Client: The target is a MarR family transcriptional regulator from Akkermansia: MNQTEDMEELDPVGMIHQLACCFTQQRMMASQVAVLTAIAKNPAITSGPIVRMTGLSVPNTGRILNYLAEVGDVTFVREEPPRPDYPSTRRHFYITPEGVGTVKKLVHHLGWGEINRFRIVKENDSSQLYKFL

The starting nanobody, numbered sequentially along the chain, is: DVQLVESGGGVVQPGGSLRLSCVASGYTGDIDVMGWYRQAPGKEREKVAHIRRGGTTNYADSAKGRFTISRDESKNTVYLQMNSLRPEDTAAYYCRAAVRLSMAKYWGQGTLVTVSS

A model of the two together, with the target as the first chain:
């Protein structure tokens, strides 16, 4: 494998190593990043699609979603019940400005450039919510 | 394990100020976020504010403009400066810490804040 000065070659092993080192250095789990980025790209996503996209178990996805909400990386809005006696409704997740900052740090640390492609897609009483385009 | 010890609660008149402190001890190196929750009698515990590793802060609407959270990482201590206190702020205030890698969460024992004339 031949590398020349100042030229970047595609190196799948090196890219995997760089990504893995980024997660350990930023004290992030790959599963947490997978859930966060799924929400960033898919505003209003619910847990079912996240489970399918990530391959995580239902209980683990729930724990990660609760953690991300508690630390402020994501927020959610519950569905309105279809009728007053409906017991529980799904949560629709959105990345917050704090969560956008988390994603930007990861991209910056990886050397993949700056991300300026977040757009407001929903406002609630306390925050602006975003989508990665 | 992480232990959290709060201090600084007390009785104050409306419009007054208090500063709460929370010292973390034990296995503290992986704490991602520290913050404050409160629970008034007969109500559910609610977030007041948090501060993340790196300094990013978040406030509940009821705290914005009146409360300031800050952190001294060298002392593993988080502070909540509470100004313009109202009777509605009367509650037990709890320190909270969360560790990213384990997703473990810890509570302190609480400190009482009473705002009354």
């Amino acid at each position: 494998m031949n590398q020349t000065e100042d030229m970047e070659e595609l190196d799948p092993v090196g890219m995997i190593h760089q990504l893995a080192c980024c997660f350990t250095q930023q004290r992030m789990m790959a599963s947490q990043v997978a859930v966060l980025t799924a929400i960033a790209k898919n505003p209003a996503i619910t847990s079912g699609p996240i489970v399918r996209m990530t391959g995580l178990s239902v209980p683990n996805t729930g724990r990660i979603l609760n953690y991300l909400a508690e630390v402020g990386d994501v927020t959610f809005v519950r569905e309105e019940p279809p009728r007053p006696d409906y017991p529980s409704t799904r949560r629709h997740f959105y990345i917050t400005p704090e969560g956008v900052g988390t994603v930007k740090k990861l991209v910056h640390h990886l050397g993949w450039g700056e991300i300026n492609r977040f757009r407001i897609v929903k406002e609630n009483d306390s925050s602006q919510l975003y989508k990665f385009l | 394990d992480v232990q959290l010890v709060e201090s600084g609660g007390g009785v104050v008149q409306p419009g007054g100020s208090l500063r709460l402190s929370c010292v973390a001890s034990g296995y503290t190196g992986d704490i991602d976020v520290m913050g404050w929750y409160r629970q008034a009698p007969g109500k559910e515990r609610e977030k007041v504010a948090h501060i993340r590793r790196g300094g990013t802060t978040n406030y509940a609407d009821s705290a914005k403009g009146r409360f300031t959270i800050s952190r001294d990482e060298s002392k593993n201590t988080v502070y909540l400066q509470m100004n313009s206190l109202r009777p509605e702020d009367t509650a037990a205030y709890y320190c909270r810490a969360a560790v990213r890698l384990s997703m473990a969460k810890y509570w302190g024992q609480g400190t009482l804040v009473t705002v009354s004339s």

Consultant: All structures and binding effects here are computed predictions, not measurements.

Client: The first trial makes G29N and R100L. In CDR1, Gly29 grazes the target's Arg27. In CDR3, Arg100 lies against the target's Met28, Gln32 and Tyr67, its backbone hydrogen bonding to the latter two. What happens?

Consultant: The pair is computed to be strongly unfavorable, with no reliable binding pose. Leucine may fit Arg100's polar surroundings poorly, or position 29 may need glycine's flexibility.

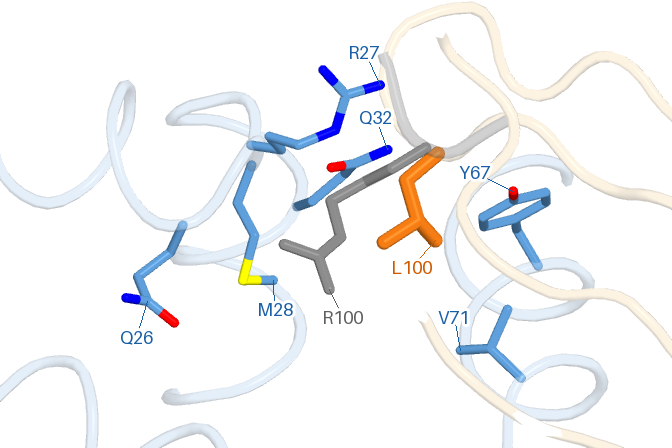
R100L near the target's Arg27, Met28, Gln32 and Tyr67, with the old side chain gray, the new one orange and target residues blue. These views use one predicted model apiece and draw its polar contacts as dashes; the discussion ignores those that don't recur across predictions.

Client: What about H50W and L101W? His50 in CDR2 hydrogen bonds to the target's Glu98 and Val71 backbone, while Leu101 in CDR3 rests on its Arg27.

Consultant: These too are computed to be very unfavorable, and the nanobody cannot be placed with confidence. Either bulky tryptophan could crowd the interface.

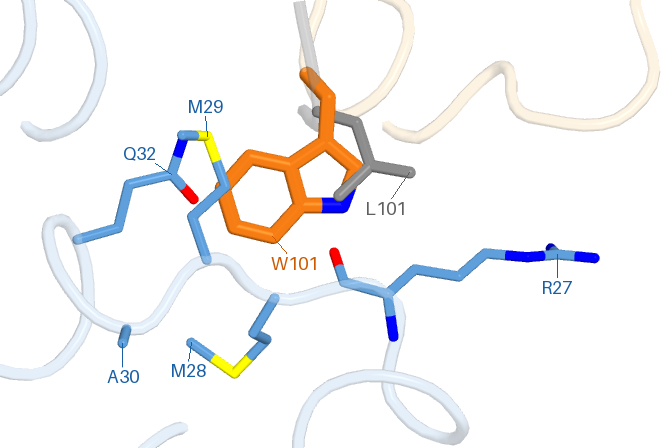
L101W, overlaid on the earlier pose, near the target's Arg27, Met28 and Met29.

Client: And R53Q with K105P? Arg53 in CDR2 sits near the target's similarly charged Arg27, and the binder's Lys105 in CDR3 forms a salt bridge with the target's Glu70.

Consultant: The combination is computed to be unfavorable, leaving the pose uncertain. Glutamine should relieve repulsion, but proline removes a charge partner and constrains the backbone, which may cost more.

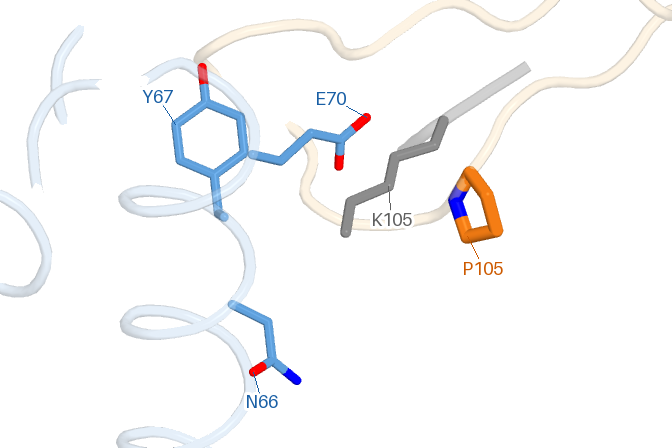
K105P beside the target's Asn66, Tyr67 and Glu70.

Client: Next come A98S and R100E, both in CDR3. Ala98 lightly touches the target's Tyr67, which Arg100 also contacts.

Consultant: They are computed to be heavily unfavorable, and no dependable pose emerges. An acid might seem suited to the target's nearby Arg27, so simple charge matching does not explain this. The starting design stays.

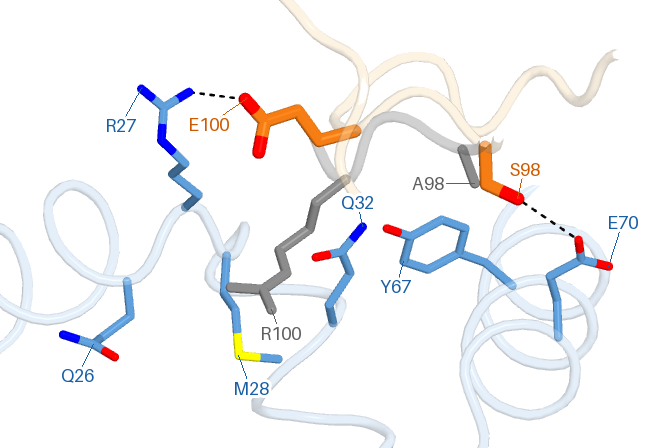
R100E and A98S with the target's Arg27, Gln32, Tyr67 and Glu70.

Client: How do D32E and R53F fare? Asp32 in CDR1 hydrogen bonds to the target's Tyr67, and Arg53 faces its Arg27.

Consultant: This pair is computed to be favorable and becomes the best design so far. Glu32 forms a salt bridge with the target's Arg27, as the binder's Asp30 loses its own, and lies against Tyr67. Phe53 rests on Arg27, and the backbone of the binder's Ile31 hydrogen bonds to it. A longer acid and an aromatic ring probably suit that arginine, though their contributions cannot be separated.

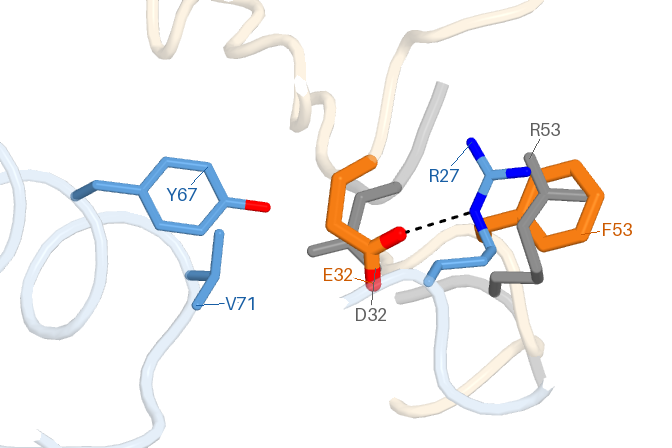
D32E and R53F around the target's Arg27, Tyr67 and Val71.

Client: From there, what about E32D and A98Y? Glu32 pairs with the target's Arg27, while Ala98 just brushes its Tyr67 and Glu70.

Consultant: That trial is computed to be unfavorable. Tyr98 lies against the target's Tyr67, Glu70 and Val71 and hydrogen bonds to Glu70. However, Asp32 trades the salt bridge for a hydrogen bond to Tyr67, and the binder's Arg96 loses its packing against Glu70. The added contacts apparently do not cover the losses.

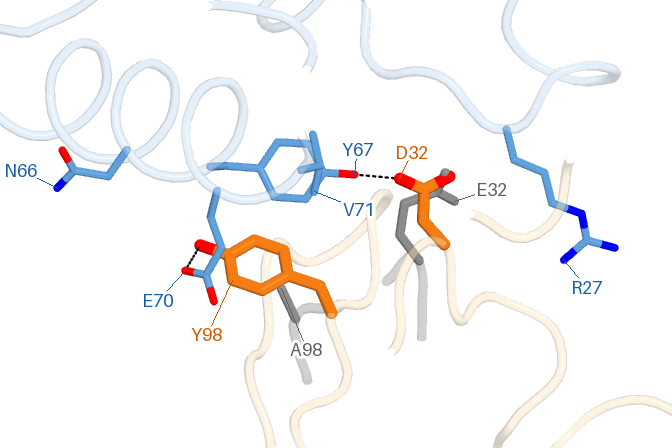
A98Y and E32D with the target's Arg27, Tyr67, Glu70 and Val71.

Client: Take E32Q and R100D. Glu32 still has its salt bridge. Arg100 now lies against the target's Arg27, despite their like charges, and its backbone bonds to the target's Gln32.

Consultant: The result is computed to be sharply unfavorable, without a trustworthy pose. Neutral glutamine cannot keep the salt bridge, and an acid at 100 again accompanies a large loss. Either could be responsible.

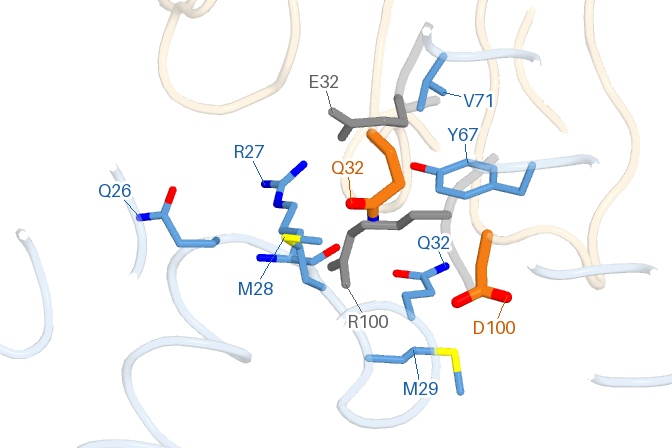
R100D and E32Q near the target's Arg27, Gln32 and Tyr67.

Client: What of N58E and R100Y? Asn58 in CDR2 is at the fringe of the target's Glu98, and Arg100 lies on its Arg27.

Consultant: Together they are computed to be very unfavorable, and the placement is unresolved. Glu58 could repel the target's Glu98, while a rigid ring may not fit where arginine bends.

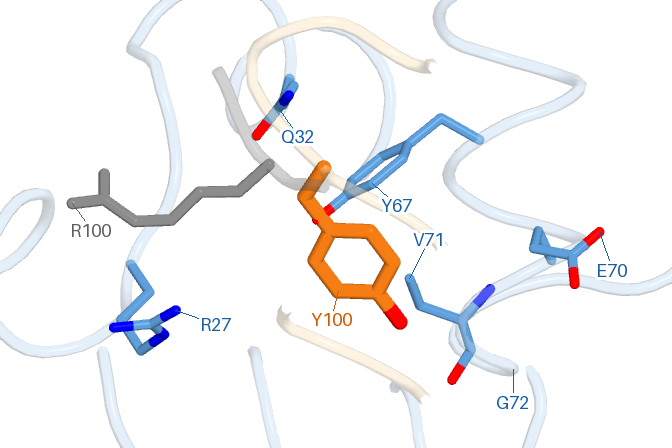
R100Y, overlaid on the earlier pose, near the target's Arg27, Gln32 and Tyr67.

Client: And R52E with R96W? Arg52 in CDR2 forms salt bridges with the target's Asp73 and Glu98 and bonds to its Val71 backbone. Arg96 in CDR3 pairs with the target's Glu70.

Consultant: This is computed to be strongly unfavorable, with no convincing pose. Both positive partners of these acids disappear and one turns negative, probably replacing attraction with repulsion.

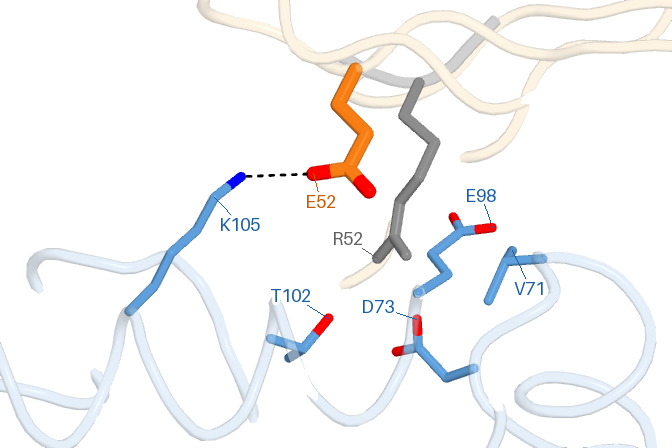
R52E facing the target's Val71, Asp73 and Glu98.

Client: Consider V99T and L101R in CDR3. Val99 skims the target's Tyr67, and Leu101 now rests on its Met29.

Consultant: The mutations are computed to be favorable, and both carry forward. Thr99 and Arg101 make only glancing contact with those same residues. The binder's Ala98 settles against the target's Glu70, while framework residues Tyr37 and Lys47 lose hydrogen bonds to it. These contacts do not explain the gain, though polar side chains may suit partly exposed positions.

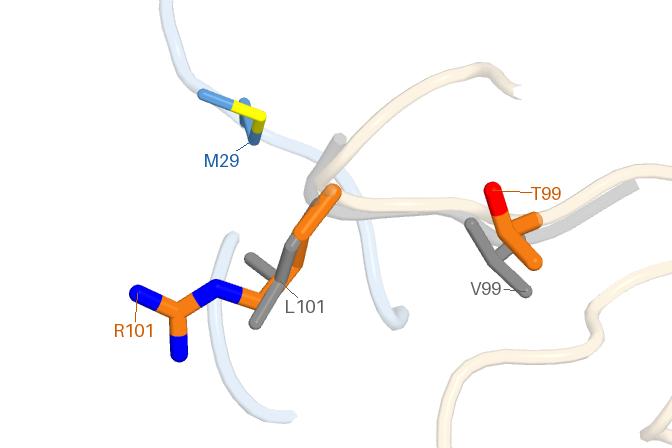
L101R and V99T, with the target's Met29.

Client: What about T99M and R100L? Thr99 hardly meets the target's Tyr67, and Arg100 still contacts its Arg27 and Gln32.

Consultant: They are computed to be unfavorable. Met99 adds little contact, while Leu100 keeps both the packing on Arg27 and the backbone bond to Gln32, and sheds the like charge. The contacts leave the decline unexplained.

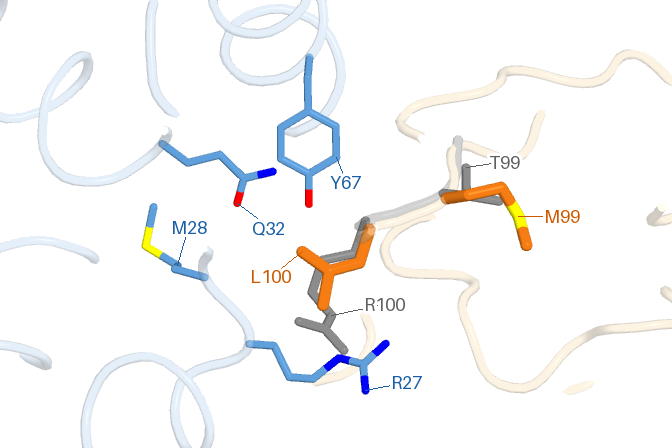
R100L and T99M near the target's Arg27, Gln32 and Tyr67.

Client: Then T56S and R100N? Thr56 in CDR2 leans on the target's Glu98, and Arg100 is as before.

Consultant: This trial is computed to be about neutral, so the best design so far stands. Ser56 hydrogen bonds to the target's Glu98. Asn100 keeps the backbone bond to Gln32 and adds hydrogen bonds to Gln32, Tyr67 and the Arg27 backbone. Polar contacts may compensate for lost packing, suggesting that position 100 need not be positive.

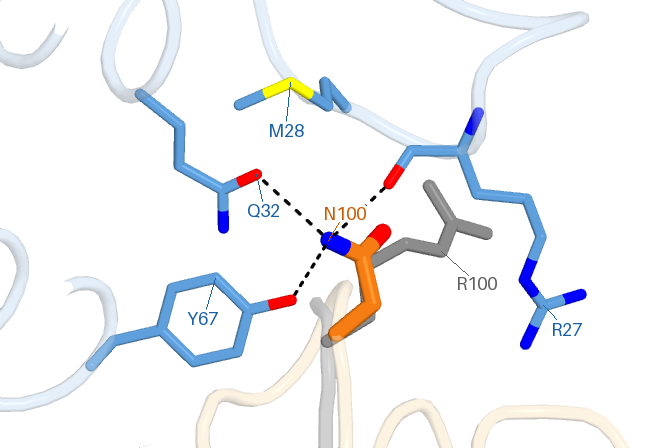
R100N among the target's Arg27, Met28, Gln32 and Tyr67.

Client: How about V33K and R52K? Val33 in CDR1 sits against the target's Val71, while Arg52 engages its Val71, Asp73 and Glu98.

Consultant: These are computed to be favorable, and both join the best design so far. Lys33 keeps the contact with Val71 and adds a salt bridge and a hydrogen bond to the target's Glu70, the latter to its backbone. Lys52 preserves both of arginine's salt bridges. The binder's Thr56 and Asn58 gain hydrogen bonds to the target's Lys105 and Glu98, respectively, although Glu32 loses its bridge to Arg27. Extra positive charge on this acidic patch plausibly helps, but neither mutation is isolated.

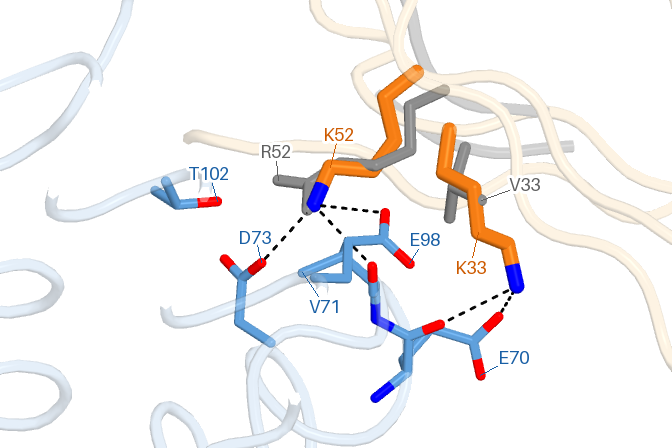
R52K and V33K beside the target's Glu70, Val71, Asp73 and Glu98.

Client: What do E32A and K105R do? Glu32 now only grazes the target's Tyr67 and Val71, and the binder's Lys105 lies against the target's Glu70.

Consultant: They are computed to be markedly unfavorable, with no reliable pose. Losing faint contacts and swapping one base for another do not account for so large a drop.

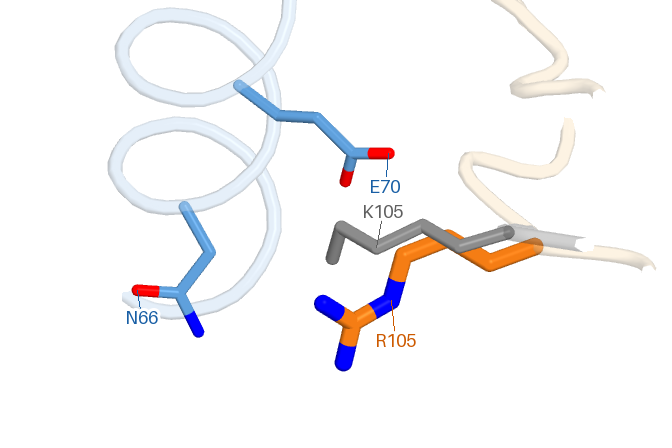
K105R near the target's Asn66 and Glu70.

Client: And G29D with R100F? Gly29's backbone now hydrogen bonds to the target's Arg27. Arg100 bonds to that residue's backbone and to the target's Gln32, and lies against its Tyr67.

Consultant: The effect is computed to be strongly unfavorable, and the pose is uncertain. Phenylalanine's side chain cannot hydrogen bond, and replacing glycine may distort CDR1.

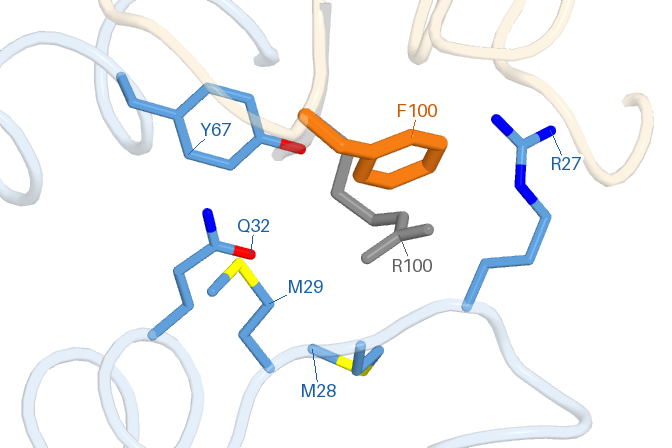
R100F, overlaid on the earlier pose, near the target's Arg27, Gln32 and Tyr67.

Client: What about R96H and M103Q? Arg96 forms a salt bridge with the target's Glu70, and Met103 in CDR3 nestles against its Arg63, Ile64 and Tyr67.

Consultant: This pairing is computed to be very unfavorable, yielding no credible pose. Histidine is shorter and mostly uncharged, and polar glutamine probably suits that helical surface less well than methionine.

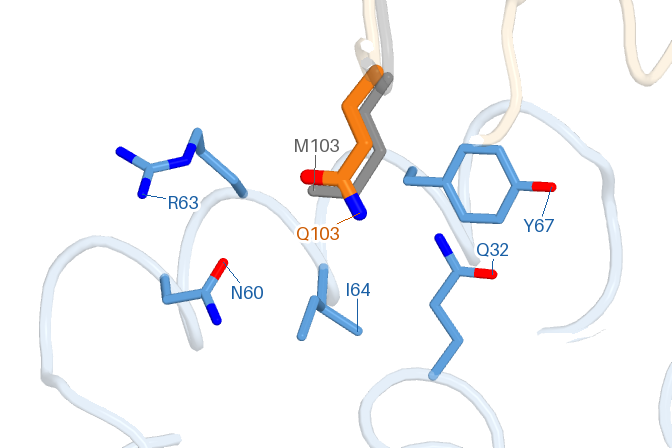
M103Q, overlaid on the earlier pose, by the target's Arg63, Ile64 and Tyr67.

Client: And I31V with E32H? Ile31's backbone bonds to the target's Arg27, while Glu32 brushes its Tyr67 and Val71.

Consultant: These are computed to be heavily unfavorable, with no dependable placement. Valine could make the same backbone bond, so the contacts give no clear reason. CDR1's shape or charge may matter.

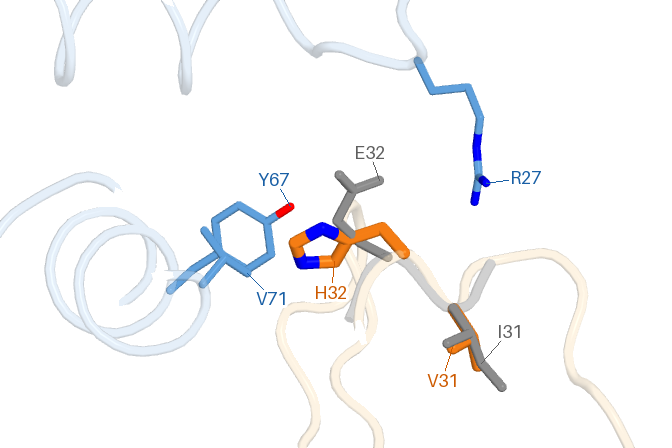
E32H and I31V, overlaid on the earlier pose, near the target's Arg27, Tyr67 and Val71.

Client: Which design is best overall?

Consultant: The one carrying D32E, V33K, R52K, R53F, V99T and L101R. It is computed to be far more favorable than the start, with moderate confidence in its interface. Its sequence is: DVQLVESGGGVVQPGGSLRLSCVASGYTGDIEKMGWYRQAPGKEREKVAHIKFGGTTNYADSAKGRFTISRDESKNTVYLQMNSLRPEDTAAYYCRAATRRSMAKYWGQGTLVTVSS

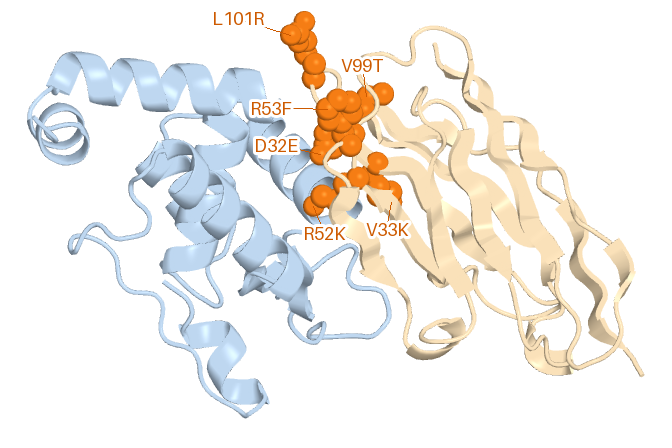
The final complex, with the target pale blue, the binder pale orange and mutated side chains as orange spheres.

Client: What does this target want from a binder?

Consultant: The predictions favor long, positive side chains against its acids: Lys33 and Arg96 for the target's Glu70, and Lys52 for its Asp73 and Glu98. The binder's His50, Thr56 and Asn58 add hydrogen bonds around that patch. The target's Arg27 is met by an aromatic ring at 53 and the backbones of Gly29 and Ile31, while Met103 supplies nonpolar contact with the target's Arg63, Ile64 and Tyr67. Position 100 appears to suit a hydrogen-bonding side chain such as arginine or asparagine. Glutamate at 32 and polar residues at 99 and 101 are favored for less clear reasons.

The predictions argue against acids facing the acidic patch, giving up the positive partners of Glu70, replacing Gly29, and putting acidic, aromatic or leucine side chains at 100. Because the mutations come in pairs, each single-position preference remains an inference.